Side-chain swaps in a minibinder against an archaeal protein

The target is the C-glycoside deglycosidase beta subunit domain-containing protein from Archaea.

Target sequence: MVSVPSFILKKLYVKNSLKNIEGGYRLELKNTLAEATVISPVKLNVDGREIDPKIITVDNGKEKITSGEISQSKPVKFVVGSSIFIEVKDKPLQQGQHKIDIRAGSKEFGELSFSIQDNVQ

Starting binder sequence: SPIIEKYLRILEDAIMYFGLNEREKRYLERVIARLVKRIEREGATVRVFEDQMREVQRLIRETGSSGVRSVLKVALFFVELLYLRAKKAQ

Folding the sequences together gives this model.
Amino acid sequence: MVSVPSFILKKLYVKNSLKNIEGGYRLELKNTLAEATVISPVKLNVDGREIDPKIITVDNGKEKITSGEISQSKPVKFVVGSSIFIEVKDKPLQQGQHKIDIRAGSKEFGELSFSIQDNVQ
Amino acid sequence: SPIIEKYLRILEDAIMYFGLNEREKRYLERVIARLVKRIEREGATVRVFEDQMREVQRLIRETGSSGVRSVLKVALFFVELLYLRAKKAQ
């Protein structure tokens, strides 16, 4: 039906949640609006570089799945009030600000697409 | 209604975010007030929200302002969420 405005999607990003961790980095999205079901790989572009979905893990607090494996038959629920963590198994981000473009397909809303900018912690 | 109040706060944020002039802000405030007033008078029903989706879609097509269009798209999304909620309650 109607695509979700990027302004709305950006509000789901948890400010200051972009962090280097052991083995890579991660960020947090918190659902404050409406249940969504992610049915396609979450795609990331970090500072203009496309990230292989095989090194992205999507964690909704109940299960972890490699982004490349997400499909209609292996969806990820994003319920209201919950968080999703997106983890990338790659080199740590250099200190400072990074731009991350996030895209995914959802059952309820079609394609979701937005960008965030934040300093890595 | 708590859910509508939440949506109105986000719409206020959107109006501030998109760098609108005073004329554009007043226009959007009038549109939003009209949407809320109809809900208050006629109820939070599938029919009201269907009508409101069509009305907001028309306003999106008619406006020449990218900022106004952006805020109207946020409003349309919220009316769609209200529609889905009303559909589920039938």
């Amino acid at each position: 039906m109607v695509s979700v405005p990027s302004f709305i999607l950006k509000k789901l990003y948890v400010k200051n949640s972009l962090k280097n961790i052991e083995g890579g980095y991660r960020l947090e999205l918190k659902n404050t609006l409406a249940e969504a079901t992610v049915i396609s790989p979450v795609k990331l572009n970090v500072d203009g570089r496309e990230i292989d979905p095989k090194i992205i893990t999507v964690d909704n607090g109940k299960e972890k799945i490699t982004s490349g494996e997400i499909s209609q038959s292996k969806p990820v629920k994003f319920v209201v009030g919950s968080s999703i963590f997106i983890e990338v198994k790659d080199k740590p981000l250099q200190q400072g600000q990074h731009k991350i473009d996030i895209r995914a397909g959802s059952k309820e809303f079609g394609e979701l697409s937005f960008s965030i900018q934040d300093n890595v912690q | 209604s708590p859910i509508i109040e939440k949506y109105l706060r986000i719409l206020e944020d959107a109006i501030m975010y998109f760098g609108l002039n005073e004329r554009e802000k007043r226009y959007l405030e009038r549109v939003i007030a009209r949407l809320v007033k109809r809900i208050e008078r006629e109820g939070a029903t599938v029919r009201v929200f269907e009508d409101q989706m069509r009305e907001v879609q028309r306003l999106i097509r008619e406006t020449g302002s990218s900022g106004v269009r952006s805020v109207l798209k946020v409003a349309l999304f919220f009316v769609e969420l209200l529609y889905l909620r009303a559909k589920k309650a039938q």

All structures and binding effects here are computed estimates, and confirming them would take experiments.

Against the target, the V74I form is predicted to perform far worse than the starting design, which is the current lead. Val74, in the binder's fourth helix, rests against target Pro5 and Ile8, and with isoleucine there the binder has no reliable placement. The swap adds only one carbon, which suggests that this spot has little room to spare.

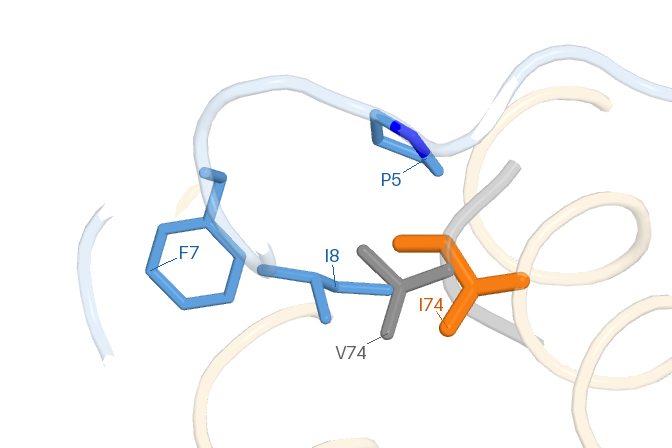
V74I with target Pro5, Phe7 and Ile8, showing the old side chain in gray, the new one in orange and target residues in blue. Each close-up shows one of several predicted models, with close polar atoms joined by dashes; the text goes by what most predictions agree on, which may be fewer bonds.

Once F77T is made, the modelled interaction with the target is severely undermined. Phe77, also in helix 4, lies against a hydrophobic patch formed by target Val4, Pro5, Ile8 and Phe109. The variant yields no trustworthy complex, probably because a small, partly polar threonine cannot cover the surface that the ring does.

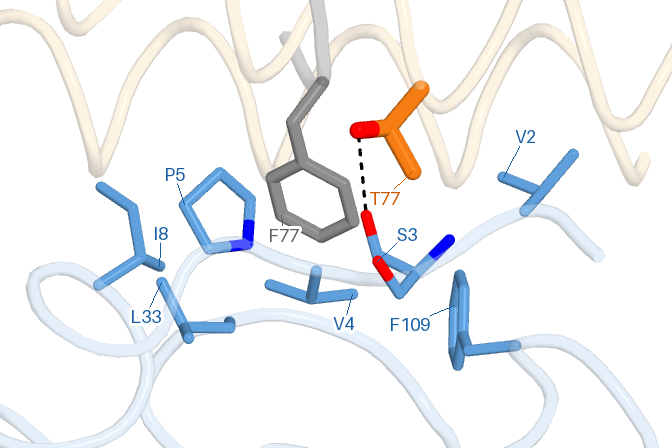
F77T among target residues including Val4, Pro5, Ile8 and Phe109.

Relative to the current lead, D13M greatly weakens the predicted association. Asp13, in the binder's first helix, forms a salt bridge with target Lys11. Methionine has no charge to offer the lysine, and losing that pairing may be why the binding mode becomes uncertain.

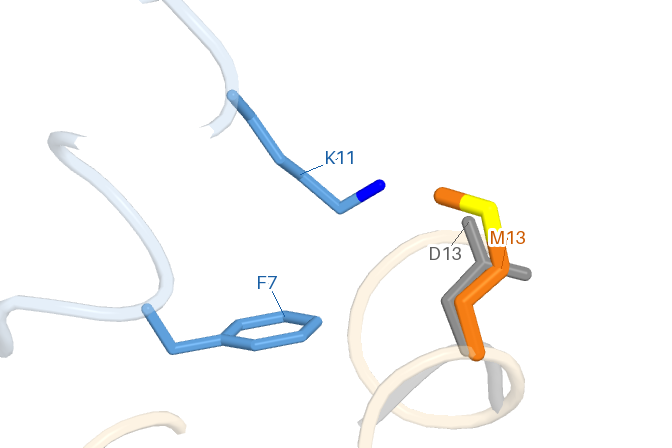
D13M laid onto the earlier design's pose, beside target Phe7 and Lys11.

The A14Y form is computed to fare much worse against the target than the current lead. Ala14 in helix 1 meets target Phe7 with just a methyl group. No dependable pose emerges with tyrosine, whose ring likely crowds a place where the helix must come close to the target.

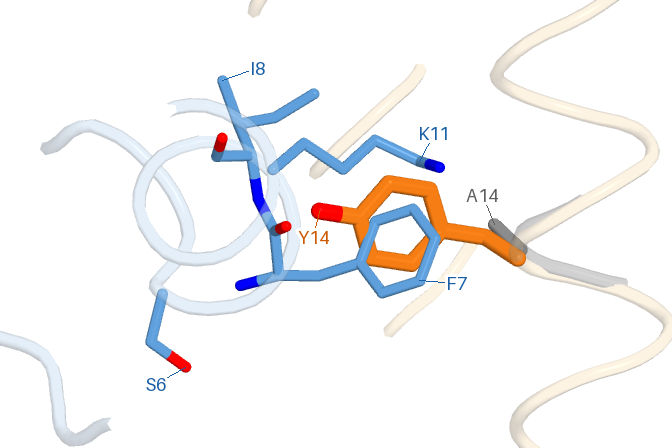
A14Y superposed on the earlier design's pose, with target Ser6, Phe7, Ile8 and Lys11.

With S70E in place, the predicted interaction is strengthened. Neither serine nor glutamate at this helix 4 position keeps a lasting contact with the target, so the contacts do not explain the gain. The variant becomes the current lead, and S70E is carried forward.

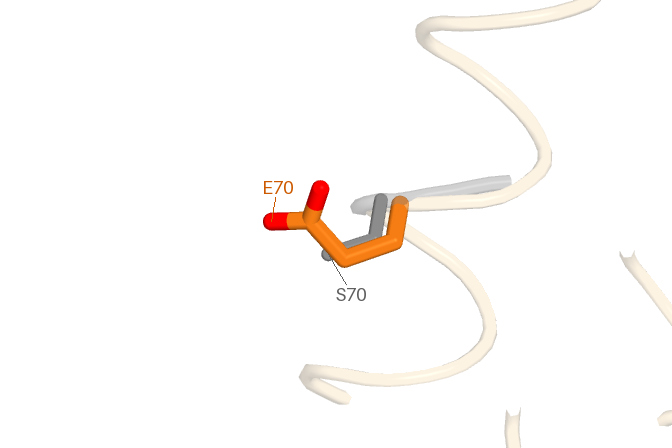
S70E, with no target residue near enough to be drawn.

Compared with the current lead, Y17L sharply weakens the modelled association. Tyr17 in helix 1 leans on target Phe7, and leucine still reaches that ring. Hydrophobic contact alone therefore seems insufficient. The tyrosine's aromatic face, its hydroxyl or both may matter.

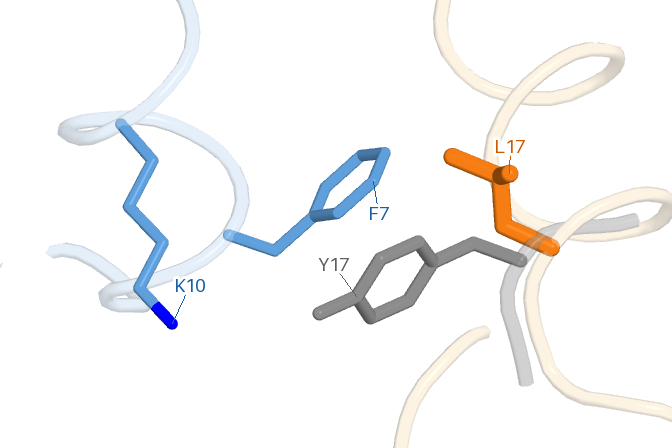
Y17L next to target Phe7 and Lys10.

Against the target, the F77D form is expected to perform far worse than the current lead. The binder ring that covered target Val4, Pro5, Ile8 and Phe109 gives way to a short, charged side chain, and the binder cannot be placed with confidence. Beyond the lost packing, burying a carboxylate in this oily patch would presumably be costly.

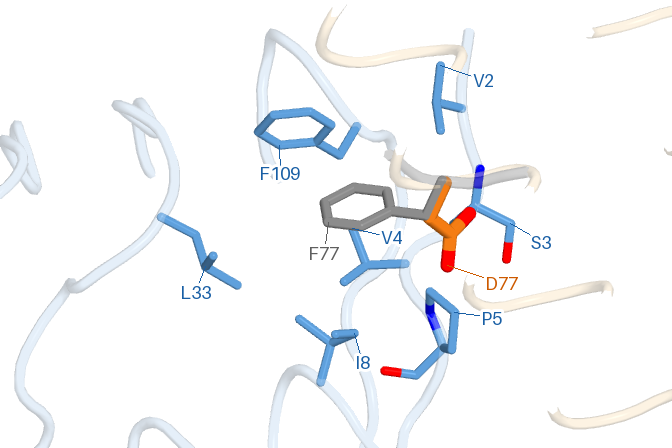
F77D laid onto the earlier design's pose, near target Val4, Pro5, Ile8 and Phe109.

Once F18G is made, the computed interaction is badly undermined. Phe18 in helix 1 sits against target Phe7, whereas the glycine variant has no well-defined bound arrangement. Glycine removes the whole side chain and also tends to loosen helices, and either effect could contribute.

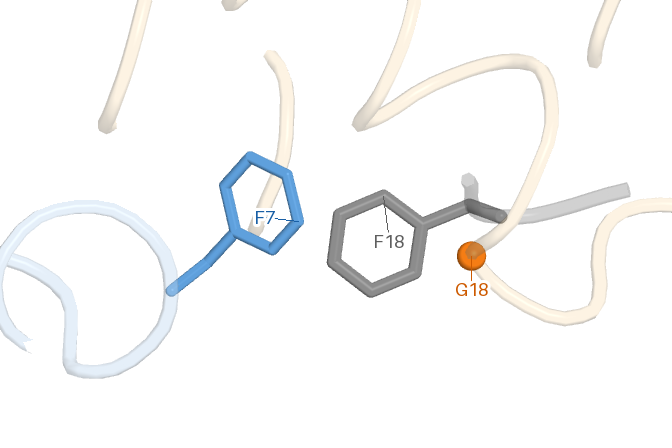
F18G beside target Phe7.

Relative to the current lead, K6F weakens the predicted association by a wide margin. Lys6 in helix 1 donates a hydrogen bond to the backbone of target Thr32. Phenylalanine instead lies against target Thr32 and Leu33, while binder Ile10 loses its contact with target Lys11. The new packing apparently cannot make up for those losses.

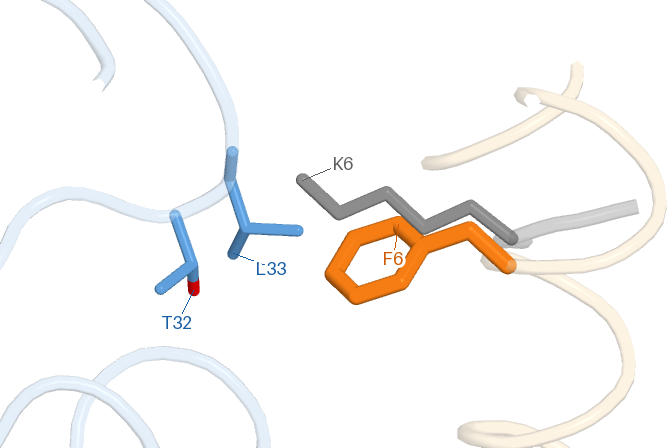
K6F with target Thr32 and Leu33.

The F18A form is predicted to do much worse against the target than the current lead. Where binder Phe18 reached target Phe7, alanine makes no persistent contact. Since alanine suits helices well, the missing large side chain is a likelier common cause for this result and that of F18G than backbone flexibility.

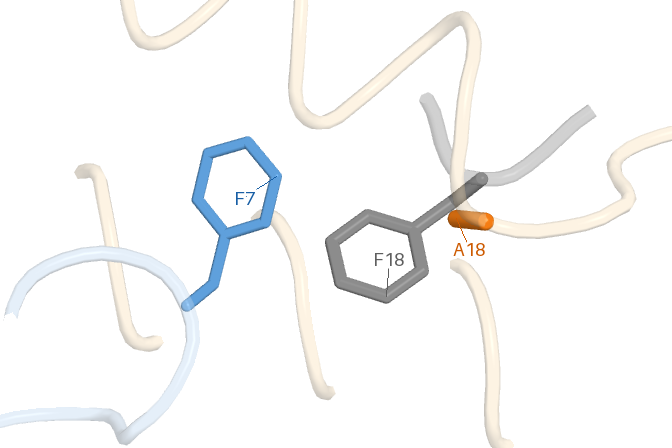
F18A alongside target Phe7.

After the I10E swap, the modelled interaction is undermined. Ile10 in helix 1 packs against target Lys11, and glutamate turns that contact into a salt bridge. Binder Asp13 already pairs with this lysine in the current lead, so another acid may add less than is lost in nonpolar packing.

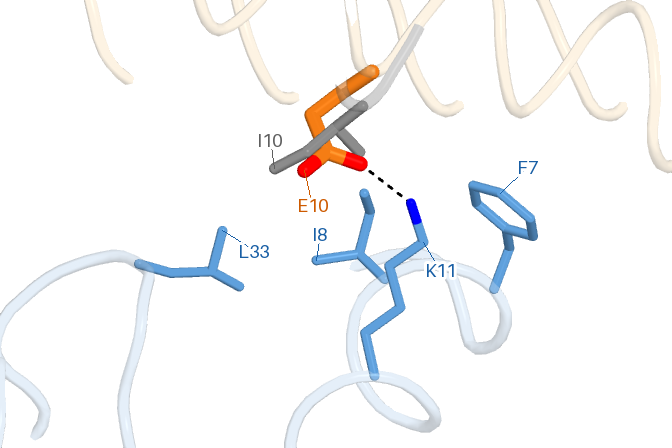
I10E near target Phe7, Ile8, Lys11 and Leu33.

Relative to the current lead, F18Y leaves the predicted association essentially unchanged, and the swap is not kept. Binder Tyr18 only grazes target Phe7, which phenylalanine contacted more fully. Taken with the glycine and alanine variants, this suggests that a bulky ring here matters more than how closely it meets that residue.

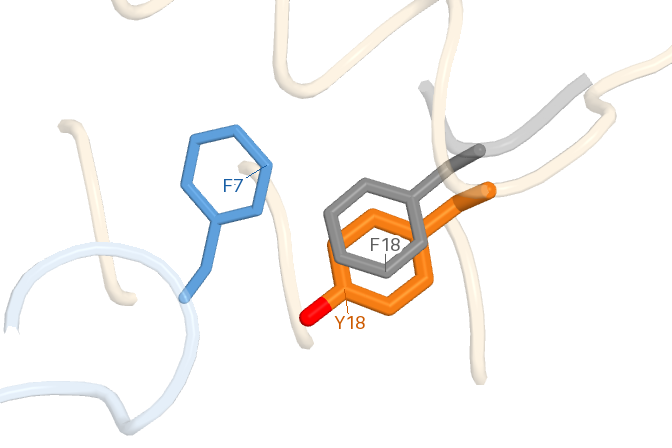
F18Y next to target Phe7.

Against the target, the F77I form is computed to perform far worse than the current lead. The hold of binder Phe77 on target Val4, Pro5, Ile8 and Phe109 gives way to an uncertain pose. Isoleucine is hydrophobic yet fares poorly, like threonine and aspartate, so the patch seems to need the reach and flat shape of the ring.

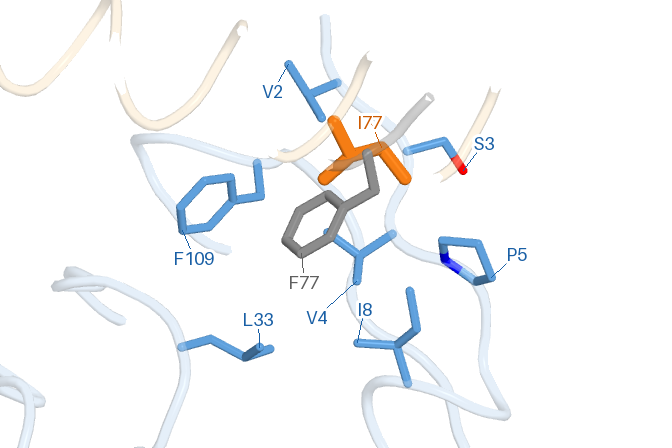
F77I among target residues including Val4, Pro5, Ile8 and Phe109.

Once F78L is made, the predicted interaction is strengthened. Phe78 in helix 4 presses on target Ile8, while leucine only brushes it. A lighter contact does not itself explain the gain, though the smaller side chain may let its neighbours settle better. F78L joins S70E in the current lead.

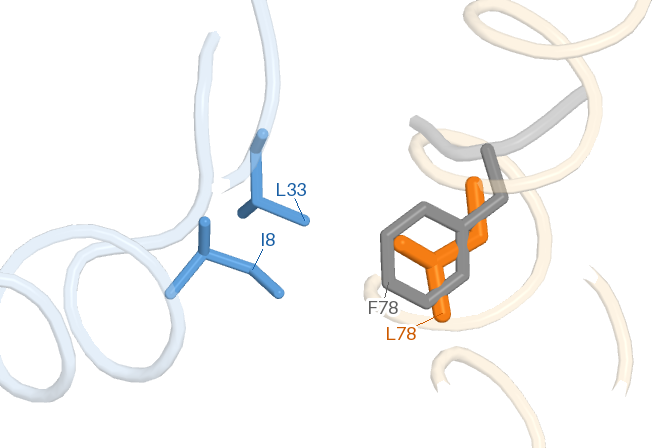
F78L with target Ile8 and Leu33.

Compared with the current lead, D13W greatly weakens the computed association. The salt bridge from binder Asp13 to target Lys11 is replaced by glancing contacts with target Phe7 and Lys11. As with methionine, a larger neutral side chain appears to be a poor substitute for the charge.

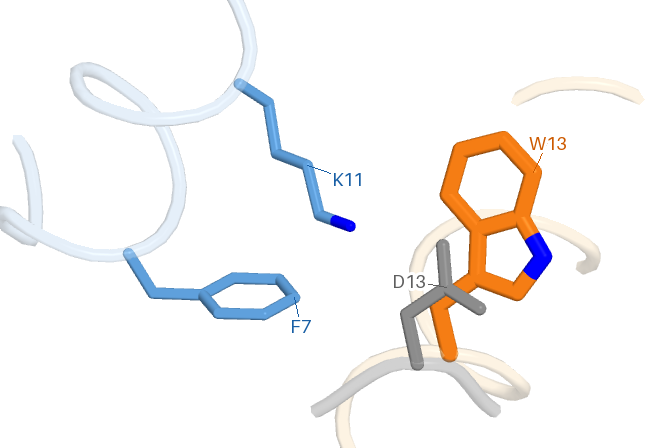
D13W beside target Phe7 and Lys11.

The G64K form is predicted to perform on a par with the current lead. Position 64 lies in a binder loop, and neither glycine nor lysine engages the target consistently, which fits the lack of effect. The swap is not carried forward.

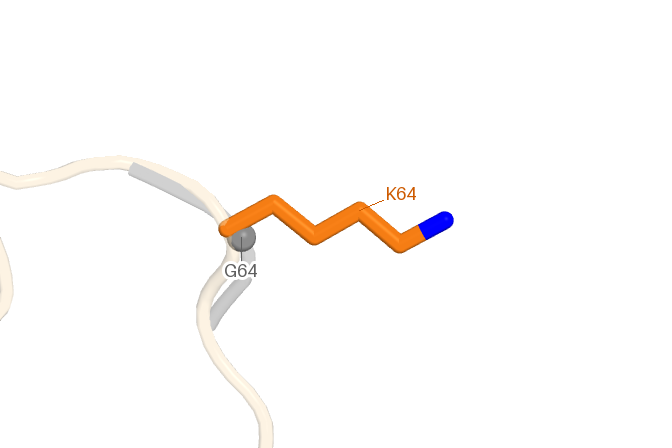
G64K, with no target residue close enough to appear.

With E80Y in place, the modelled interaction is strengthened. Glu80 in helix 4 contacts target Val2, and tyrosine keeps that contact while also reaching target Met1 and Phe109. An aromatic ring plausibly suits these nonpolar neighbours better than a carboxylate does. The swap is kept.

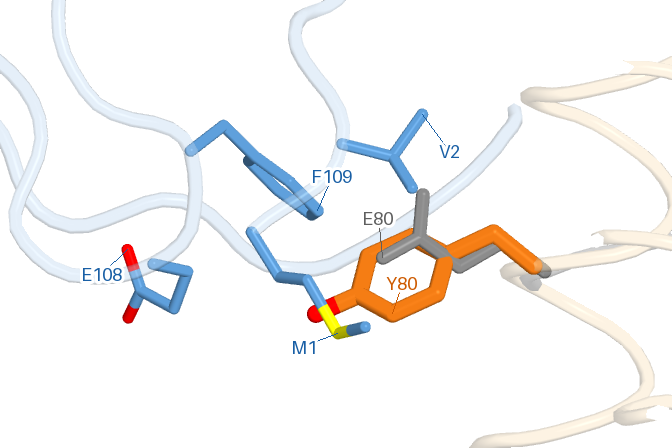
E80Y with target Met1, Val2, Glu108 and Phe109.

The best design of the series is S70E/F78L/E80Y. Its predicted binding is far better than that of the start, and its interface is modelled with confidence.

Final binder sequence: SPIIEKYLRILEDAIMYFGLNEREKRYLERVIARLVKRIEREGATVRVFEDQMREVQRLIRETGSSGVREVLKVALFLVYLLYLRAKKAQ

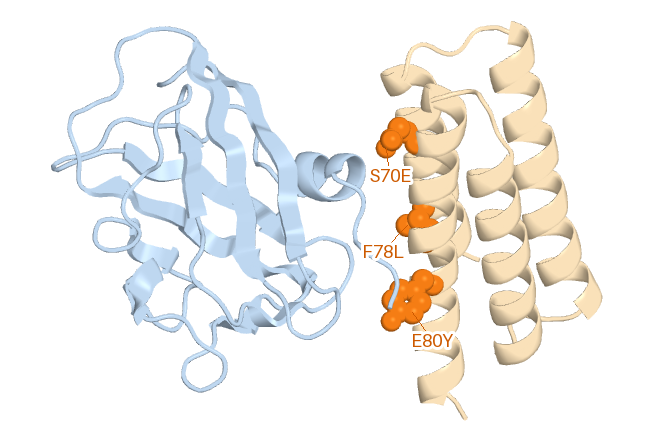
The whole final complex, with the target in pale blue, the binder in pale orange and the S70E/F78L/E80Y side chains as orange spheres.

The predictions favor a binder that covers the target's hydrophobic N-terminal stretch and nearby Phe109 with closely fitted side chains. On binder helix 4, that means phenylalanine at 77 across target Val2, Val4, Pro5, Ile8 and Phe109, a compact valine at 74, and tyrosine at 80 extending the cover to target Met1. Binder Leu76 and Leu81 add packing, though neither is varied here. Leucine at 78 and glutamate at 70 are also preferred, for reasons the contacts leave open.

On binder helix 1, the predictions favor surrounding target Phe7 with a small alanine at 14, tyrosine at 17, and phenylalanine or tyrosine at 18. In the final model, binder Tyr17 also hydrogen-bonds to target Lys10. Target Lys11 is best met by an acid at 13 and a nonpolar side chain at 10, and the backbone of target Thr32 by a hydrogen-bond donor such as lysine at 6. The changes to avoid in the binder, by these estimates, are adding bulk at 14 or 74, removing the rings at 17, 18 or 77, making 6 or 13 hydrophobic, and placing an acid at 10.